Engineer: The target is a DUF7668 domain-containing protein from Myxococcota: MDVKLMGQVRRLIEDLAAGRYAAIAADGRAGRLTEAELRTAVEQYGRTLVPMPSDGERLVAIHEQTSQPDAVTLDVPLWTREEGRSDLTLSVTAIKQGEAYTVEVDDLHVL

The starting antibody Fv, numbered sequentially along each chain, is: VH: QVQLVQSGAELKKPGASVKLSCKASGYTFTGDVISWVKQATGQGLEWIGEIYPSSGETYYNEKFKGRATLTADKSTSTAYMELRSLRSEDSAVYFCARLIILSWYYIWGTGTTVTVSS VL: DIQMTQSPSSLSASVGDRVTITCKASDHIHRRLAWYQQKPGQAPRLLISGASRLQTGVPSRFSGSGTGKDYTLTISSLQPEDFATYYCQQLQGKQKTFGGGTKVEIK

Predicted structure:
């Protein structure tokens, strides 16, 4: 796992857990979701998001996009105070631009 | 049990306005998205718009922007749609729906029939 | 805005037939697609979400498939109670648009 990519994913999760939806939307990380959709997805779930634990990276599923060779999609299990590992999942698209990554939410969903 | 109960049928004349209600029960209204959909007799489903009751934020299909107004009252768990300057082609069943954003589908309300005739 | 083209607009089939309904999106919708059944005088009923996830209580003869822009609802063995109109809905875009519908009539 690229350390810079995982750092971007962890920062996105920390912002979600802190309720900083406006910041996520303002810097383009909300992707196809509006700030309102992002906030509402977390609120509909009704649990308290917490940051990914240090060993949680092993549960991240990475999928390469054959139509966009500089992009990957990630399915990231989220964690809540009430559940520990949750079935709430964060789907993101990450695009490599030079040495950096941009990450965008595709959705929040339950399986 | 999640339910969206809509107000009763409306008979209106051209040029009038109508305000339809959609009362939510069985869940927390403030963490919700209420959408509105038109279905004219024998026709398909047409998306009108949506409201986020917690913020009052709204999004509209451009076709209805300027004539439709979506509002919500958190204290009564009720969403409203007002449609102004009614025309005969506004005769339809109007559904409200709850967007289940974590699974991306609608739970539908009971529907309200609006008839616009002279 | 993402437009949904649903076909056919109507069909007639016999009990036991396999029925296939298609929806094509004007842009990629990444499986954010729902299928609904609607009988006259009723609200739509969810059959399938996420392109292929069968809703609890829906008979297993209903299935969904597809990715990208092209999606399919299949009824493997048509029953008399399946006489209805079917709609797809995309939920990828800001406007959550519908296909034009498919009326299924039993011969």

Analyst: Every structure and binding outcome here comes from computational prediction, not measurement.

Engineer: The first round pairs heavy D32F with heavy L102M. What happens?

Analyst: The pair is predicted to be severely damaging, so the starting design stays. Heavy D32, in CDR-H1, only grazes target T40 and Q44. Heavy L102, in CDR-H3, nestles against target A41, Q44, Y45, L108 and H109, and shares a backbone hydrogen bond with V110. The variant cannot be placed reliably, and neither replacement can be blamed alone.

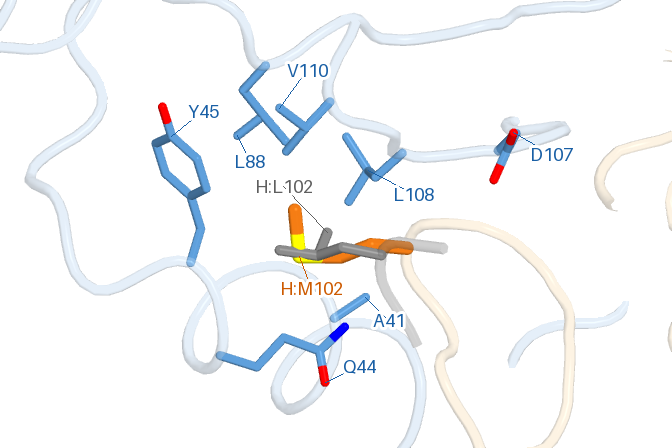
Heavy L102M near target Q44, Y45 and V110, with the old side chain gray, the new one orange and target residues blue. Only one of the repeated predictions is pictured each time, with dashes for its possible hydrogen bonds; the text goes by what most predictions agree on, which may be fewer bonds.

Engineer: What about heavy Y52F, in CDR-H2?

Analyst: That is predicted to be advantageous and gives the best design so far. Both rings lie against A36, E37 and T40 on the target helix. The hydroxyl may be costly to shield from water, though the unchanged contacts don't establish why.

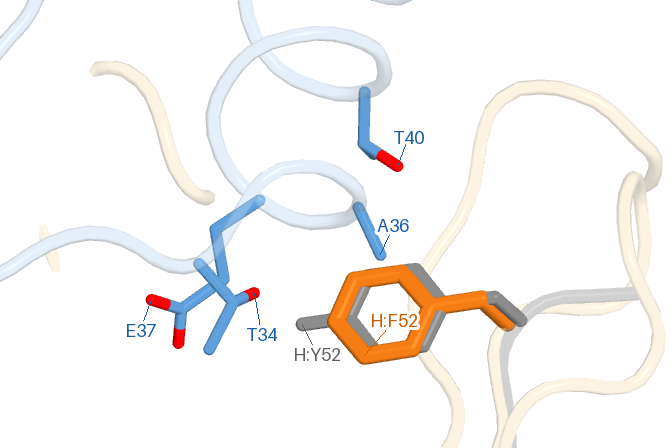
Heavy Y52F beside target A36, E37 and T40.

Engineer: And adding heavy L102Y with heavy W104H?

Analyst: Together they are predicted to stabilize the complex, and both carry forward. Heavy Y102 keeps target Q44, Y45 and V110, including the backbone bond, but gives up A41, L108 and H109. Heavy H104 trades tryptophan's packing against target R32, L33 and D107 for a hydrogen bond to D107. A polar partner may suit that carboxylate, but neither replacement is isolated. The gain comes despite some lost packing elsewhere, at target R32, T34 and Q44.

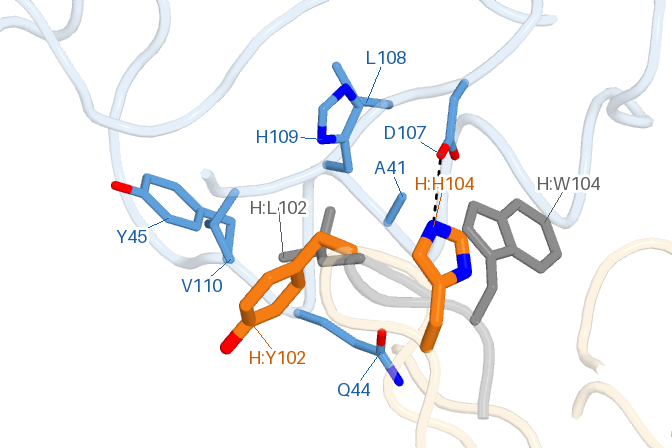
Heavy L102Y and W104H with target Q44, Y45, D107 and V110.

Engineer: How do heavy F52Y and heavy S103W fare?

Analyst: They are predicted to destabilize the complex greatly and are dropped. Tyrosine meets the same target residues as phenylalanine. In CDR-H3, heavy W103 presses against target V110, which serine only brushed, and heavy H104 gains contact with target H109. Restoring the hydroxyl undoes an earlier gain, but the contacts don't explain so large a loss.

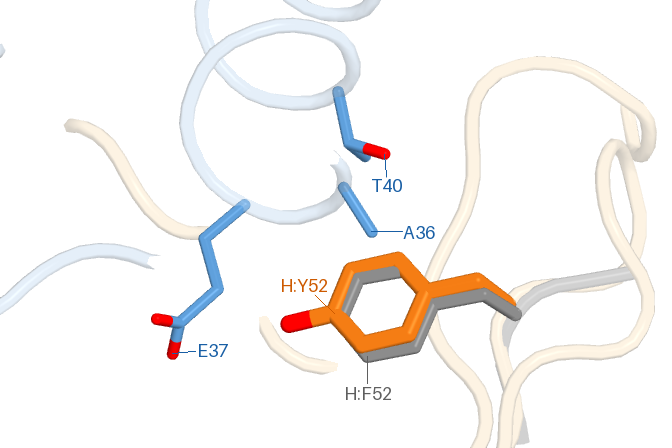
Heavy F52Y against target A36, E37 and T40.

Engineer: What follows from heavy E50R with light K94L?

Analyst: This round is predicted to be highly damaging, so neither is kept. Heavy E50, in CDR-H2, sits near the like-charged target E37, which makes arginine look sensible. Light K94, in CDR-L3, skims target T34 and E37, and leucine removes its positive charge. With no dependable pose for the variant, the cause stays open.

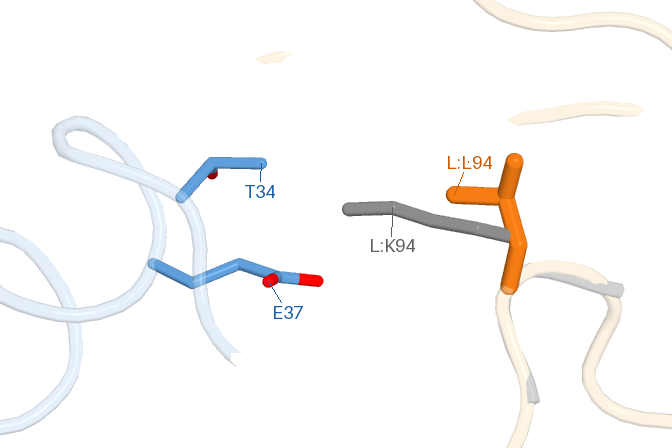
Light K94L, overlaid on the earlier design's pose, near target T34 and E37.

Engineer: And heavy E57S with heavy Y102R?

Analyst: The prediction is strong destabilization, leaving the best design so far unchanged. Heavy position 57, in CDR-H2, hardly reaches target A36 either way. Heavy R102 retains target Y45 and V110, with the backbone bond, but loses packing against Q44. A flexible, charged side chain may fit here less well than a ring, although heavy E57S could contribute.

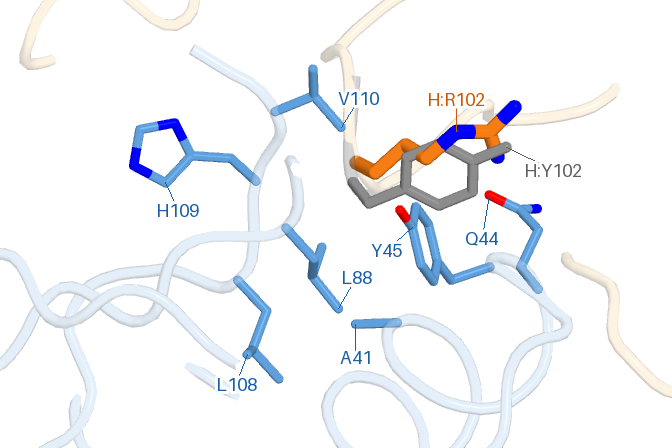
Heavy Y102R among target Q44, Y45 and V110.

Engineer: What does heavy Y102L do alongside light K94G?

Analyst: The combination is predicted to be very damaging and is discarded. Leucine regains target A41 and L108, but the backbone bond to V110 disappears. Glycine loses the faint contact with target T34. Although heavy Y59 picks up that threonine, heavy L99 loses its bond to target Q44, and light R32 its contact with target R32. This suggests a wider shift that cannot be assigned to either replacement.

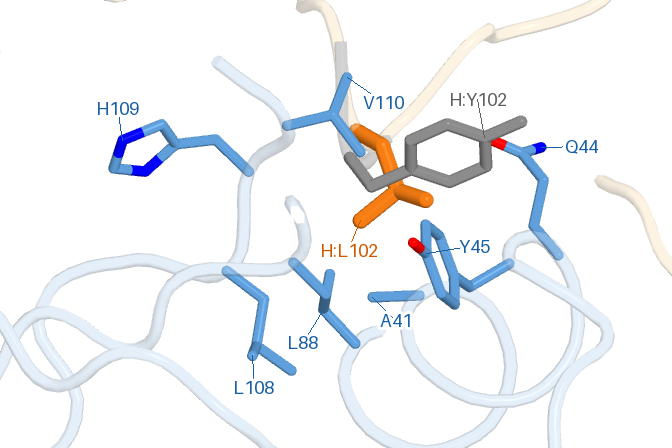
Heavy Y102L with target A41, Q44, Y45, L108 and V110.

Engineer: What about light K94H alone?

Analyst: It is predicted to be damaging, so lysine stays. Both side chains graze target T34 and E37, and histidine also brushes target R32. Being mostly neutral, histidine plausibly offers less attraction to the acidic E37.

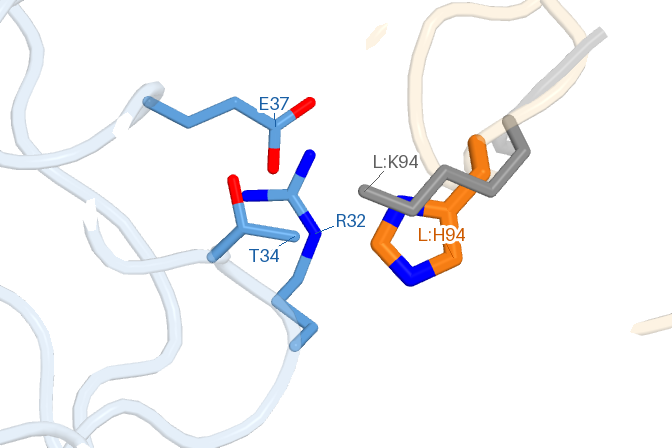
Light K94H near target R32, T34 and E37.

Engineer: How does the round with light Q92E and light Q95P go?

Analyst: These CDR-L3 replacements are predicted to be advantageous, and both join the best design so far. Light E92 keeps the backbone hydrogen bond to target R32 and adds a salt bridge with it. Light position 95 makes no lasting target contact before or after, though proline may stiffen the loop. Heavy H104 also gains packing against target D107, and light R32 bonds to the backbone of target D106. Charge pairing is a likely reason, but the credit belongs to the pair.

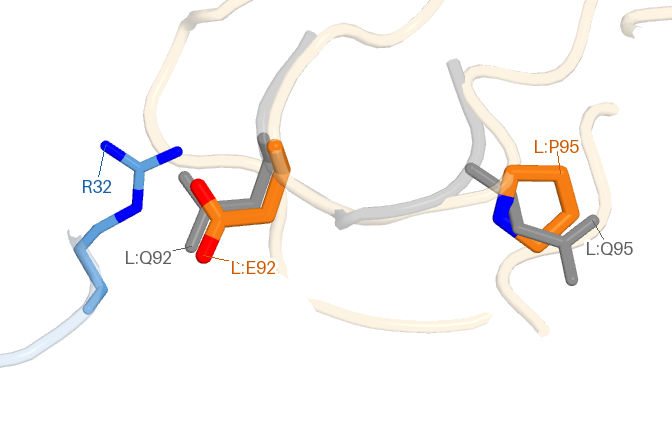
Light Q92E and Q95P with target R32.

Engineer: What is the effect of heavy F52V?

Analyst: It is predicted to destabilize the complex sharply, and phenylalanine remains. Valine reaches target A36 but loses E37 and T40. It seems too short to cover the helix surface that the ring spans.

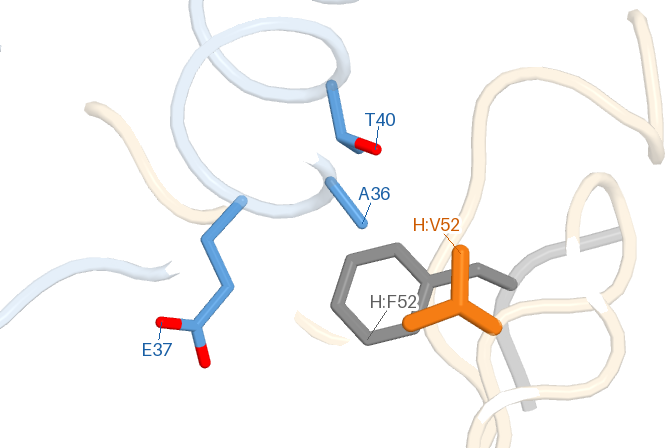
Heavy F52V beside target A36, E37 and T40.

Engineer: And heavy D32Y with light L91E?

Analyst: They are predicted to be severely damaging and are set aside. In the best design so far, heavy D32 hydrogen-bonds to target Q44, while light L91, in CDR-L3, scarcely meets target R32. The variant has no trustworthy pose. Losing that bond or burying a charge could each hurt, but both are conjecture.

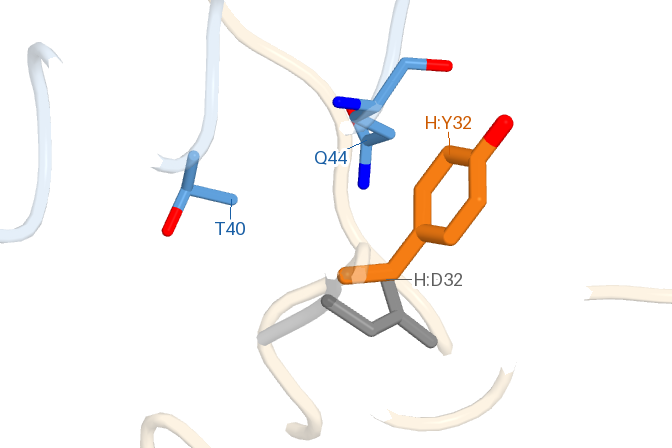
Heavy D32Y, overlaid on the earlier design's pose, near target T40 and Q44.

Engineer: What comes of light R32N with light L91I?

Analyst: A large destabilization is predicted, so neither carries forward. Light R32, in CDR-L1, forms a salt bridge with target D107, bonds to the D106 backbone and rests against target R32 despite their like charges. Asparagine only brushes all three. Light I91 gains a backbone bond to target R32, while heavy V33 loses target T40. Losing arginine's reach and charge probably matters, though it isn't tested alone.

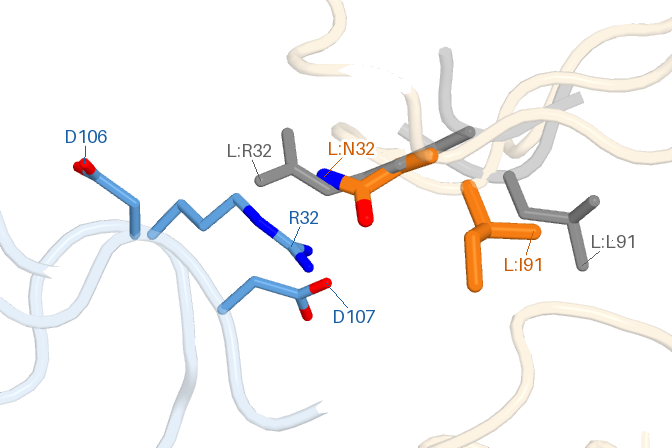
Light R32N and L91I with target R32, D106 and D107.

Engineer: How about heavy S103I?

Analyst: That is predicted to be damaging, and serine stays. Isoleucine sits against target V110, which serine barely reaches, so the contacts don't explain the loss. Given the earlier round containing tryptophan here, bulk may disturb this part of CDR-H3.

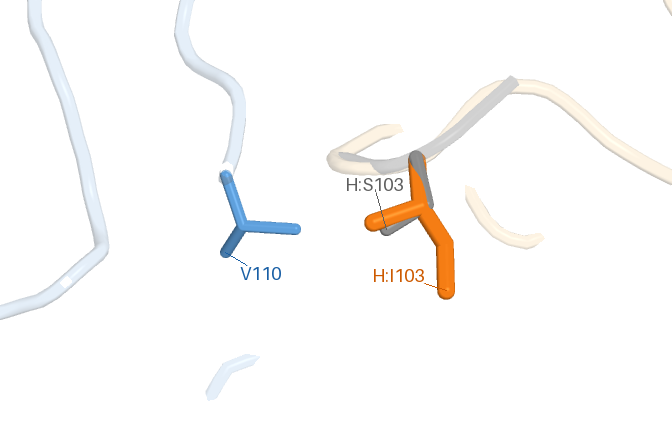
Heavy S103I next to target V110.

Engineer: What happens with heavy Y102L by itself?

Analyst: It is predicted to destabilize the complex, so tyrosine is retained. Leucine keeps target Y45 and V110, with the backbone bond, and adds A41, L88, L108 and H109, but loses Q44. Heavy D32 also loses its bond to target Q44, while heavy G31 and I101 gain contacts there. Tyrosine may support a better arrangement around that glutamine, even though leucine touches more of the target.

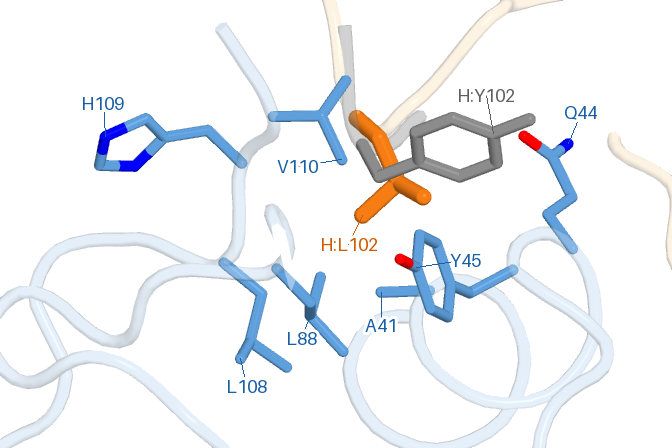
Heavy Y102L among target A41, Q44, Y45, L88 and V110.

Engineer: And heavy L99Q with heavy I100L?

Analyst: This CDR-H3 pair is predicted to be highly damaging and is dropped. Heavy position 99 keeps its backbone bond to target Q44, and position 100 still just skims it. Heavy H104 loses packing against target D107, hinting at a changed loop shape, but that hardly explains the size of the loss.

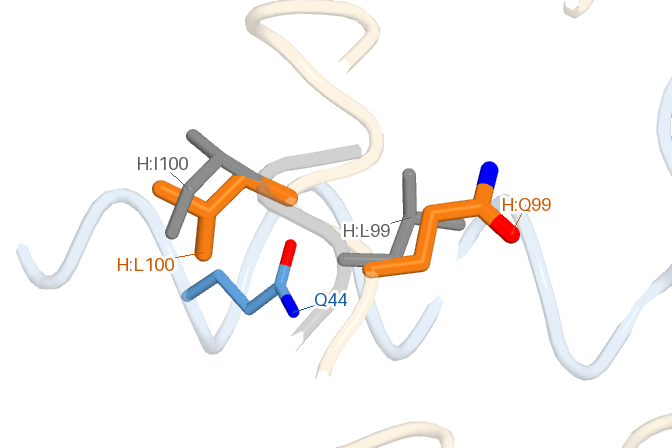
Heavy L99Q and I100L near target Q44.

Engineer: What about heavy G31K with heavy F52Y?

Analyst: They are predicted to be tolerated, with essentially no change, so the best design so far stands. In CDR-H1, glycine grazes target T40, E43 and Q44, whereas lysine lies against E43. Tyrosine keeps the ring's contacts. Lysine might offset a cost from the hydroxyl, but its own effect is untested.

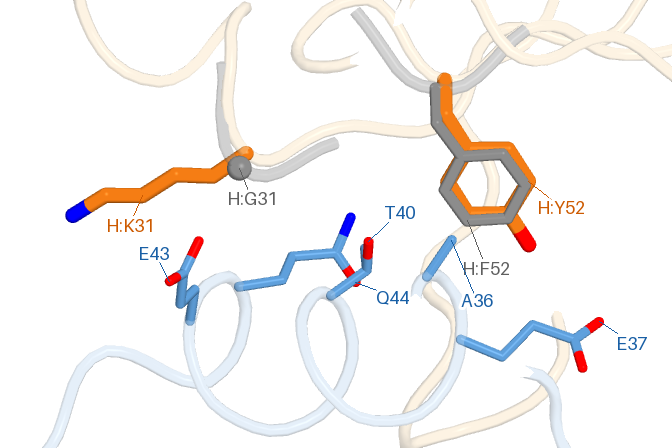
Heavy G31K and F52Y with target A36, E37, T40, E43 and Q44.

Engineer: Which design is best overall?

Analyst: It carries heavy Y52F, L102Y and W104H with light Q92E and Q95P, which together are predicted to stabilize the complex greatly over the start, with a confidently modelled interface: VH: QVQLVQSGAELKKPGASVKLSCKASGYTFTGDVISWVKQATGQGLEWIGEIFPSSGETYYNEKFKGRATLTADKSTSTAYMELRSLRSEDSAVYFCARLIIYSHYYIWGTGTTVTVSS VL: DIQMTQSPSSLSASVGDRVTITCKASDHIHRRLAWYQQKPGQAPRLLISGASRLQTGVPSRFSGSGTGKDYTLTISSLQPEDFATYYCQQLEGKPKTFGGGTKVEIK

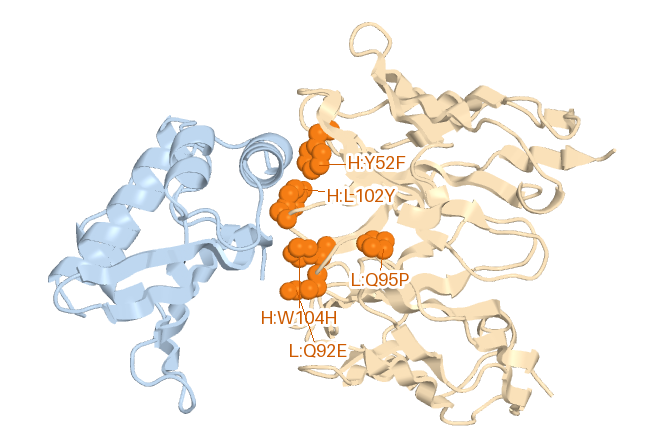
The whole final complex, with the target pale blue, the binder pale orange and side chains that differ from the start as orange spheres.

Engineer: What does this target want from a binder?

Analyst: Along the target helix, the predictions favor phenylalanine at heavy 52, with nonpolar packing from heavy V33 and I101. Target Q44 takes hydrogen bonds from heavy D32 and the CDR-H3 backbone. Tyrosine is favored at heavy 102, covering target Q44 and Y45 while its backbone pairs with V110.

Around that core, they favor polar and charged partners: heavy H104 and light R32 for target D107, light E92 for target R32, and light K94, which forms a salt bridge with target E37 in the final model. Support for the first three comes only from paired replacements.

They disfavor valine at heavy 52, leucine at heavy 102, bulk at heavy 103 and losing lysine at light 94. Paired rounds also suggest caution with aromatics at heavy 32, arginine at heavy 50 or 102, and changes at heavy 99, heavy 100 or light 91. Extra contact alone is not a dependable route to better predicted binding.